Client: The target is a GYD domain-containing protein: MIFVTLMLPRGKGVSAVKYLKELKAPKGIKIRDIFFAFGKYDTMIIFEAPDERTAMNFVMETGFATEYIMETMIVIPAEEITGKPK

The starting nanobody, numbered sequentially along its chain, is: ELQLVESGGGLVQAGGSLTVSCAASGFTSSINIMGWSRQAPGKERELVAMITSDGRIKYADTVEGRFTISRDNAKNTLYLQMNSLKPEDTAMYYCVAKVLFSRGRHHRAEPYWGQGTQVTVSG

Consultant: All structures and binding effects here are predicted, not measured.

Client: Does H106N strengthen or weaken the complex?

Consultant: It is predicted to do neither. In CDR3, histidine rests against target E71 and M73, while asparagine only grazes T72, so those contacts seem dispensable. The starting design remains the running best.

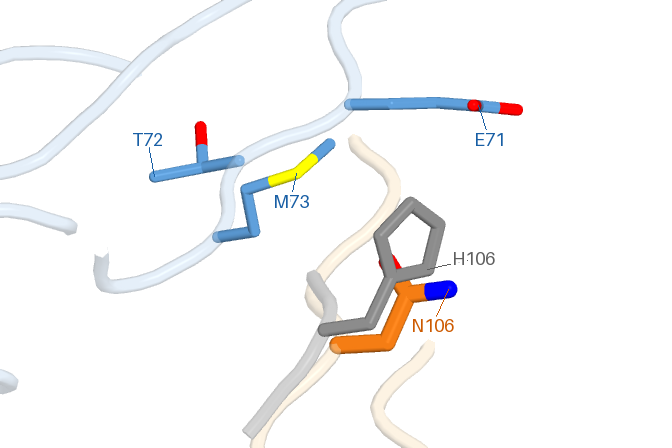
H106N beside target E71, T72 and M73, with the old side chain gray, the new one orange and target residues blue. Throughout, dashed lines are the polar contacts of just the one model drawn; the description keeps to bonds found in a majority of the models.

Client: How does L100F with Y112L alter the interaction?

Consultant: The predicted interaction is greatly diminished. In CDR3, F100 keeps leucine's contact with target M60 and adds M56, but L112 loses tyrosine's contact with target R10. Either substitution could be responsible.

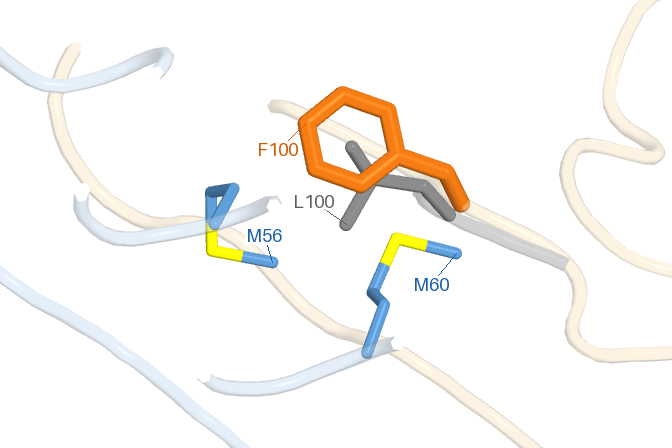
L100F with target M56 and M60.

Client: In which direction do G35A, K98Y, L100V and R108Q push binding?

Consultant: Sharply downward in the prediction. Originally, K98 hydrogen-bonds to the target's G63 backbone, L100 meets its M60, and R108 lies against its I69 and E71. The variant cannot be placed reliably, so its contacts are unknown.

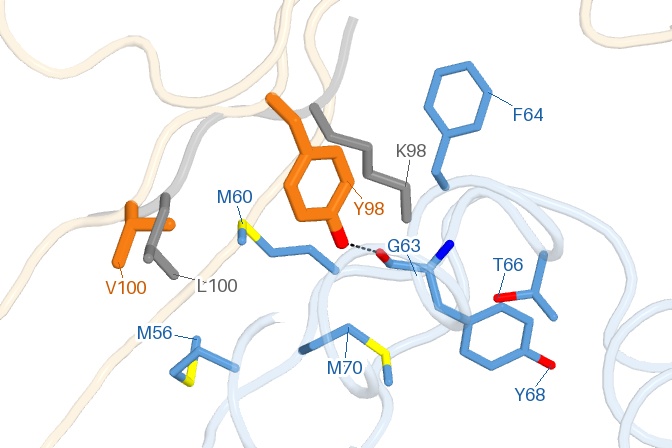
K98Y and L100V near target M60, G63 and F64.

Client: Is the combination G35D, R108Q, E110D and Y112M beneficial, detrimental or neutral?

Consultant: Strongly detrimental, as modelled, with no dependable pose. G35 in CDR1 skims target F64, a hydrophobic neighbor that may disfavor aspartate. However, the other substitutions change residues touching target I69, E71 and R10, so the cause is unresolved.

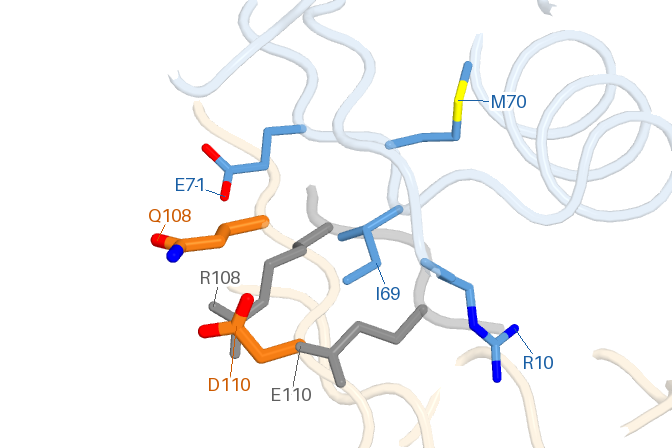
R108Q and E110D near target I69 and E71.

Client: The H106F variant and the running best bind about equally. True or false?

Consultant: True, by prediction. Phenylalanine lies against target E71 and M73 as histidine does. Together with the asparagine trial, this suggests a tolerant position. H106 stays.

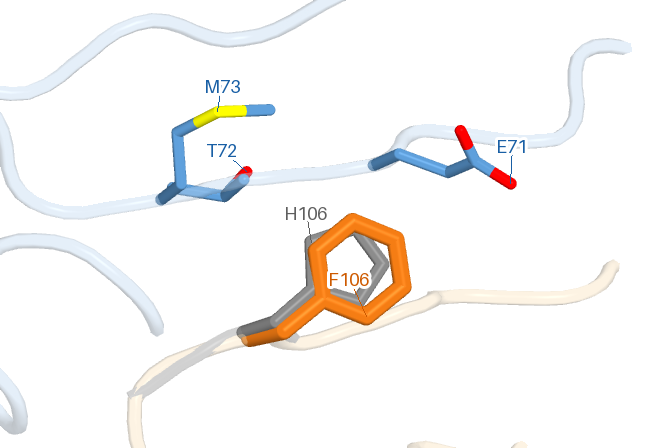
H106F with target E71, T72 and M73.

Client: Should I prioritize K98W with A109Y?

Consultant: No, expected binding falls steeply. A109 touches target M60 and pairs backbone to backbone with the strand residue M70, while K98 meets the target helix at G63 and F64. Two large rings may crowd this area, though no reliable structure emerges to show it.

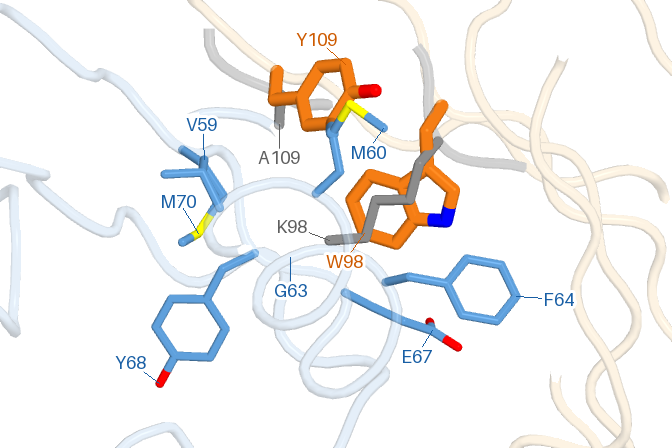
A109Y and K98W among target M60, G63, F64 and M70.

Client: Do S30R and K98F strengthen or weaken the complex?

Consultant: They weaken the modelled complex. R30, like serine, makes no lasting contact. F98 touches target M60, G63, F64, Y68 and M70 but loses the hydrogen bond to G63, suggesting that extra packing may not replace a polar bond here.

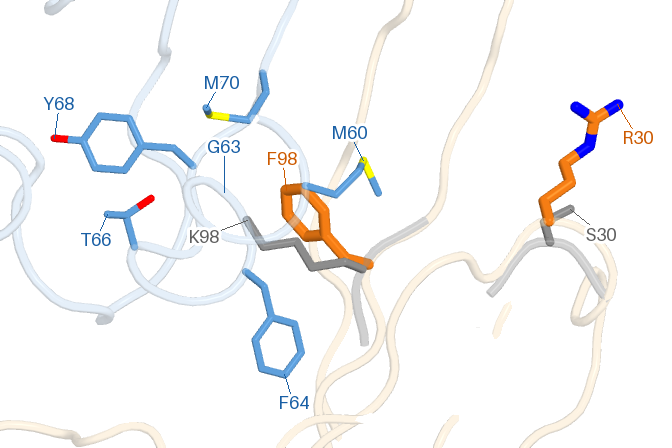
K98F and S30R, with target M60, G63, F64 and Y68.

Client: How does I31Y alter the interaction?

Consultant: The predicted interaction is enhanced. Isoleucine at this CDR1 position has no stable contact, whereas tyrosine reaches target M60, and aromatic rings pack well against methionine. Binder N32 loses M60, but K98 gains contacts with target M60, G63 and T66. I31Y joins the running best.

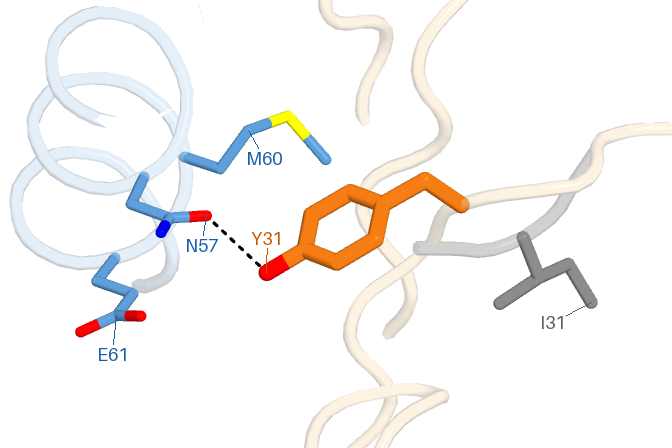
I31Y near target N57, M60 and E61, with the old binder laid onto the new pose.

Client: Which way do G35I, K98Y, E110Y and P111Y move binding?

Consultant: Far downward, as computed, leaving no trustworthy pose. K98 normally hydrogen-bonds to the target backbone at G63, T66 and Y68, and P111 nestles against target R10, E67, Y68 and I69. Larger side chains may disrupt that fit, but no substitution is isolated.

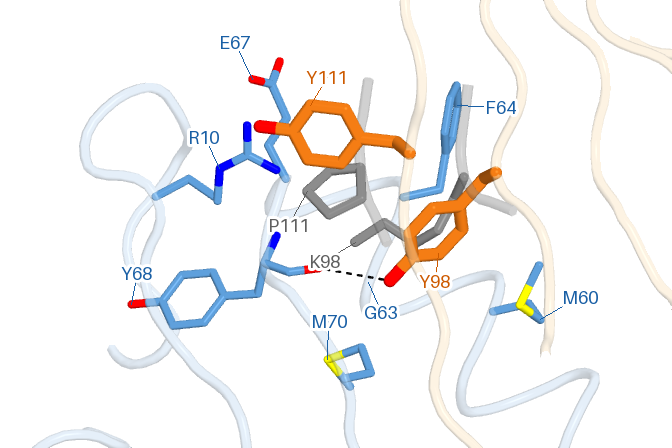
K98Y and P111Y near target R10, G63, E67 and Y68.

Client: Choose one label for V99M, L100F, R105N and A109G together: beneficial, detrimental or neutral.

Consultant: Detrimental, by a wide predicted margin. Asparagine lacks the charge for R105's salt bridge with target E52, and glycine may loosen the backbone that pairs with target M70. Both are inferences, since the variant's placement is uncertain.

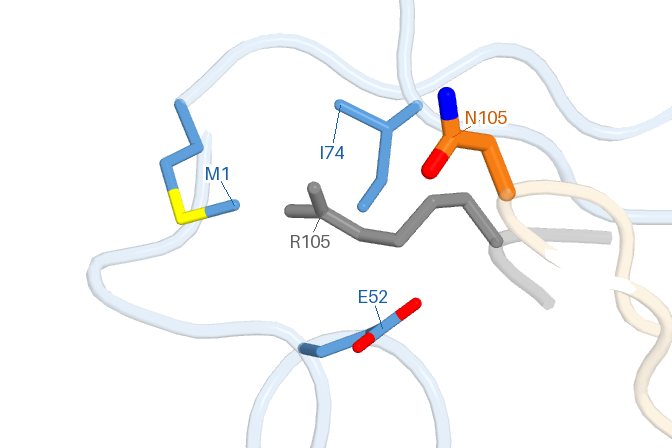
R105N with target E52 and I74.

Client: The S30R and K98Q variant binds about as well as the running best. True or false?

Consultant: False; it is predicted to bind better. Q98 keeps lysine's packing against target M60, G63 and F64 and its bond to the Y68 backbone, though not those to G63 and T66. A neutral donor may be easier to bury here. R30 has no steady contact, but its contribution cannot be separated. Both substitutions carry forward.

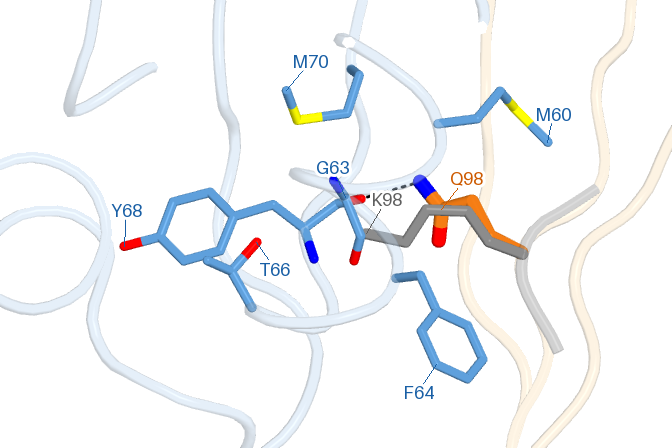
K98Q among target M60, G63, F64, T66 and Y68.

Client: Should I prioritize Q98H, V99T, L100I and H106K together?

Consultant: No, computed binding drops sharply. H98 still hydrogen-bonds to the target backbone, T99 and I100 keep their predecessors' contacts, and K106 loses a hydrogen bond to target E71. These modest changes do not explain so large a drop.

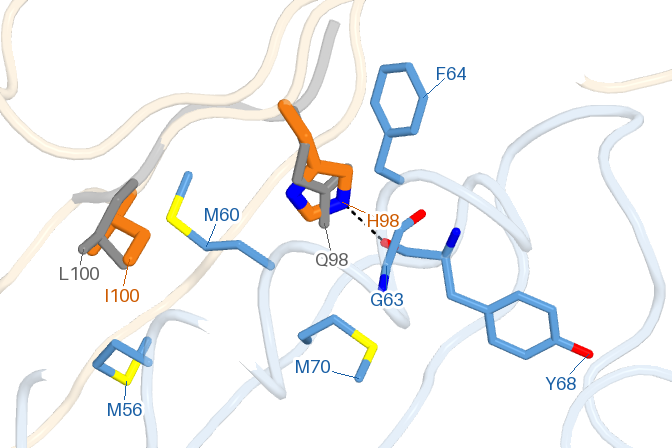
Q98H and L100I near target M56, M60, G63 and Y68.

Client: Do I33R, A97W, Q98V and L100I strengthen or weaken the complex?

Consultant: They are predicted to weaken it greatly. In CDR1, R33 loses isoleucine's contact with target F64, and V98 cannot make glutamine's hydrogen bond to target Y68. Binder R56 also loses its salt bridge with target E61. Any of these could contribute.

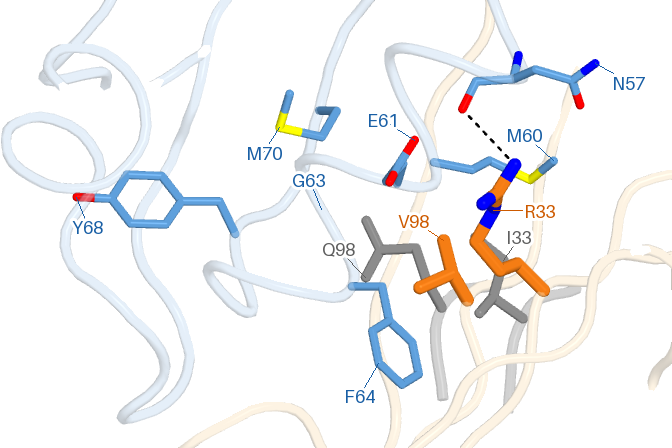
Q98V and I33R near target E61, F64 and Y68.

Client: What does P111R do to the interaction?

Consultant: It diminishes the modelled interaction. Arginine gains a salt bridge with target E67 and a bond to the F64 backbone, but gives up proline's packing against Y68 and I69. Binder E44 also loses its salt bridge with target K18. Proline's compact, rigid fit may matter more than the new bonds.

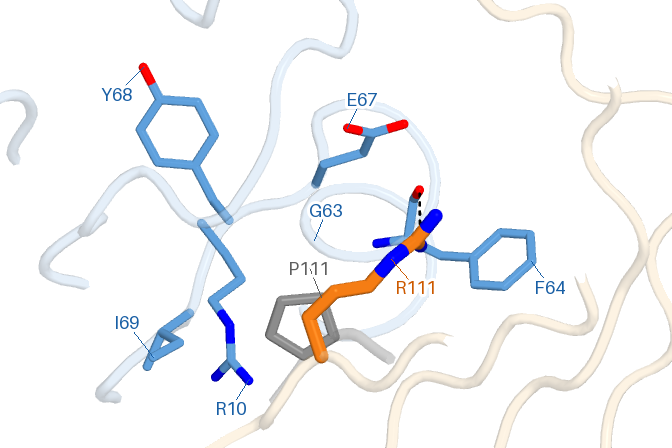
P111R with target F64, E67, Y68 and I69.

Client: In which direction do R56K, L100D, R103S and E110D push binding?

Consultant: Upward, by prediction. D100 trades leucine's contact with target M56 for a salt bridge with R53, while still touching M60. K56 in CDR2 preserves the bridge to target E61, S103 stays clear of the target, and D110 only brushes its I69. The new charge pair is a plausible cause, though it is not isolated and binder R105 loses its bridge to target E52. All four enter the running best.

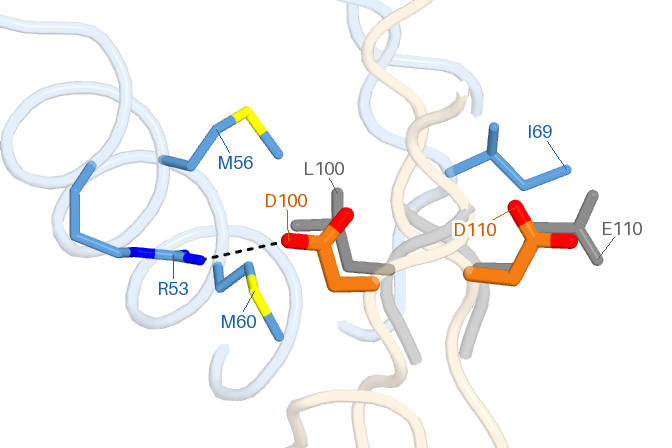
L100D and E110D with target R53, M56, M60 and I69.

Client: Are I33L, K58N, Q98P and D100K together beneficial, detrimental or neutral?

Consultant: Severely detrimental in the prediction, with no credible pose. Proline cannot donate Q98's hydrogen bonds, N58 lacks the charge that pairs with target E61, and K100 would put a positive charge near target R53. Each is a plausible liability.

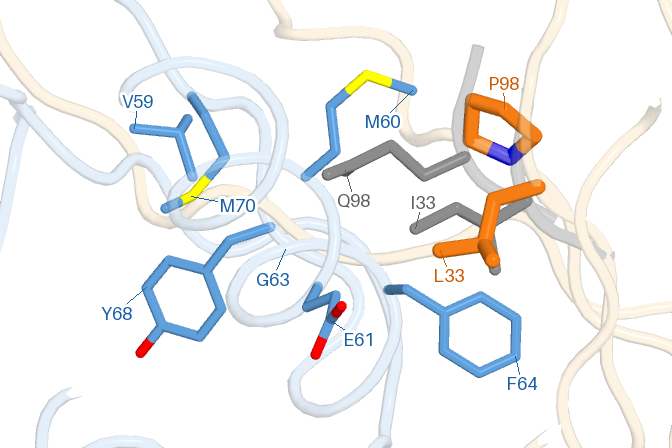
Q98P and I33L near target M60, G63, F64 and Y68, with the variant laid onto the earlier design's pose.

Client: G35M with D100Y leaves binding about the same. True or false?

Consultant: False; expected binding is much worse. Tyrosine removes the charge facing target R53, and methionine adds bulk near target F64. Without a reliable structure, neither can be singled out.

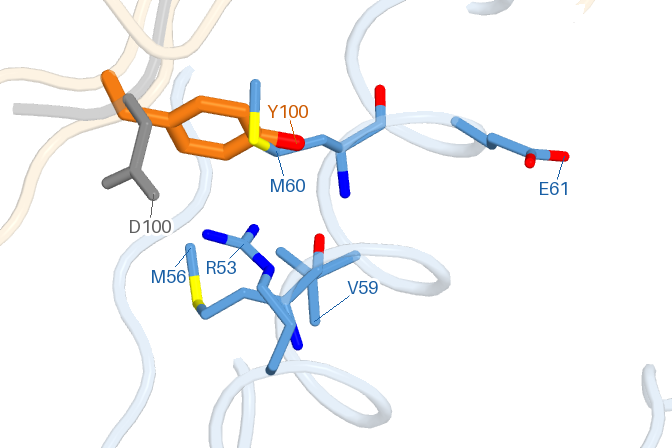
D100Y near target R53, M56 and M60, with the variant laid onto the earlier design's pose.

Client: Should I prioritize A109W?

Consultant: No, predicted binding falls a long way. Tryptophan keeps the backbone bond with target M70 and adds packing against V59, M60 and M70. Yet binder Q98 loses its bond to target G63, and D100 loses contact with M60, suggesting that the ring displaces its neighbors.

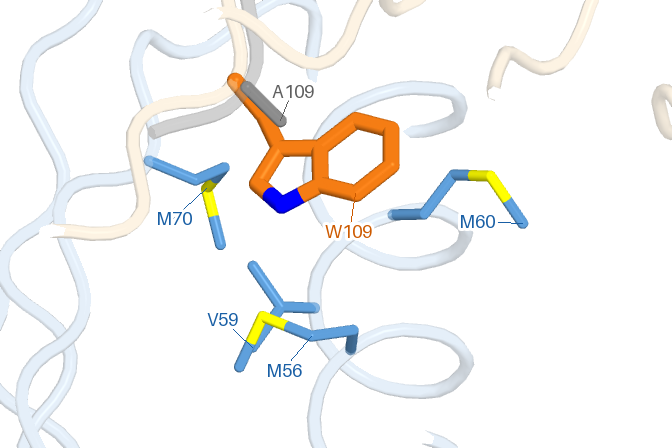
A109W with target V59, M60 and M70.

Client: Which design is best overall?

Consultant: The one carrying S30R, I31Y, R56K, K98Q, L100D, R103S and E110D. It has a confidently modelled interface and is predicted to bind far better than the start: ELQLVESGGGLVQAGGSLTVSCAASGFTSRYNIMGWSRQAPGKERELVAMITSDGKIKYADTVEGRFTISRDNAKNTLYLQMNSLKPEDTAMYYCVAQVDFSSGRHHRADPYWGQGTQVTVSG

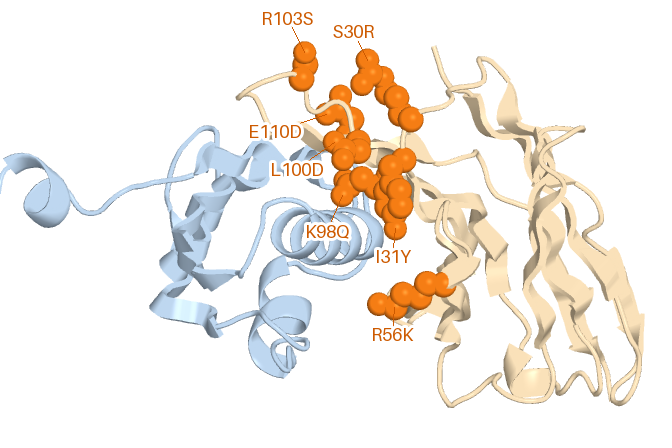
The final complex, with the target pale blue, the binder pale orange and side chains that differ from the start as orange spheres.

Client: What does this target want from a binder?

Consultant: The predictions favor hydrophobic cover for the target helix around M60 and F64, supplied by binder Y31, I33, L47, M50 and V96. Beside it, they favor glutamine at binder position 98, donating hydrogen bonds to the target's G63 and Y68 backbone. Binder H107 and a small A109 pair with the target strand at T72 and M70, while P111 fits against its Y68 and I69. Complementary charges surround this core: binder D100 with target R53, K56 and K58 with target E61, and framework E44 and R45 with target K18 and E67.

Binder position 106 tolerates asparagine or phenylalanine. The predictions disfavor tryptophan at 109 and arginine at 111. Hydrophobic or aromatic residues at 98, anything larger than glycine at 35, and losing aspartate at 100 also look best avoided, though that evidence comes only from combined substitutions.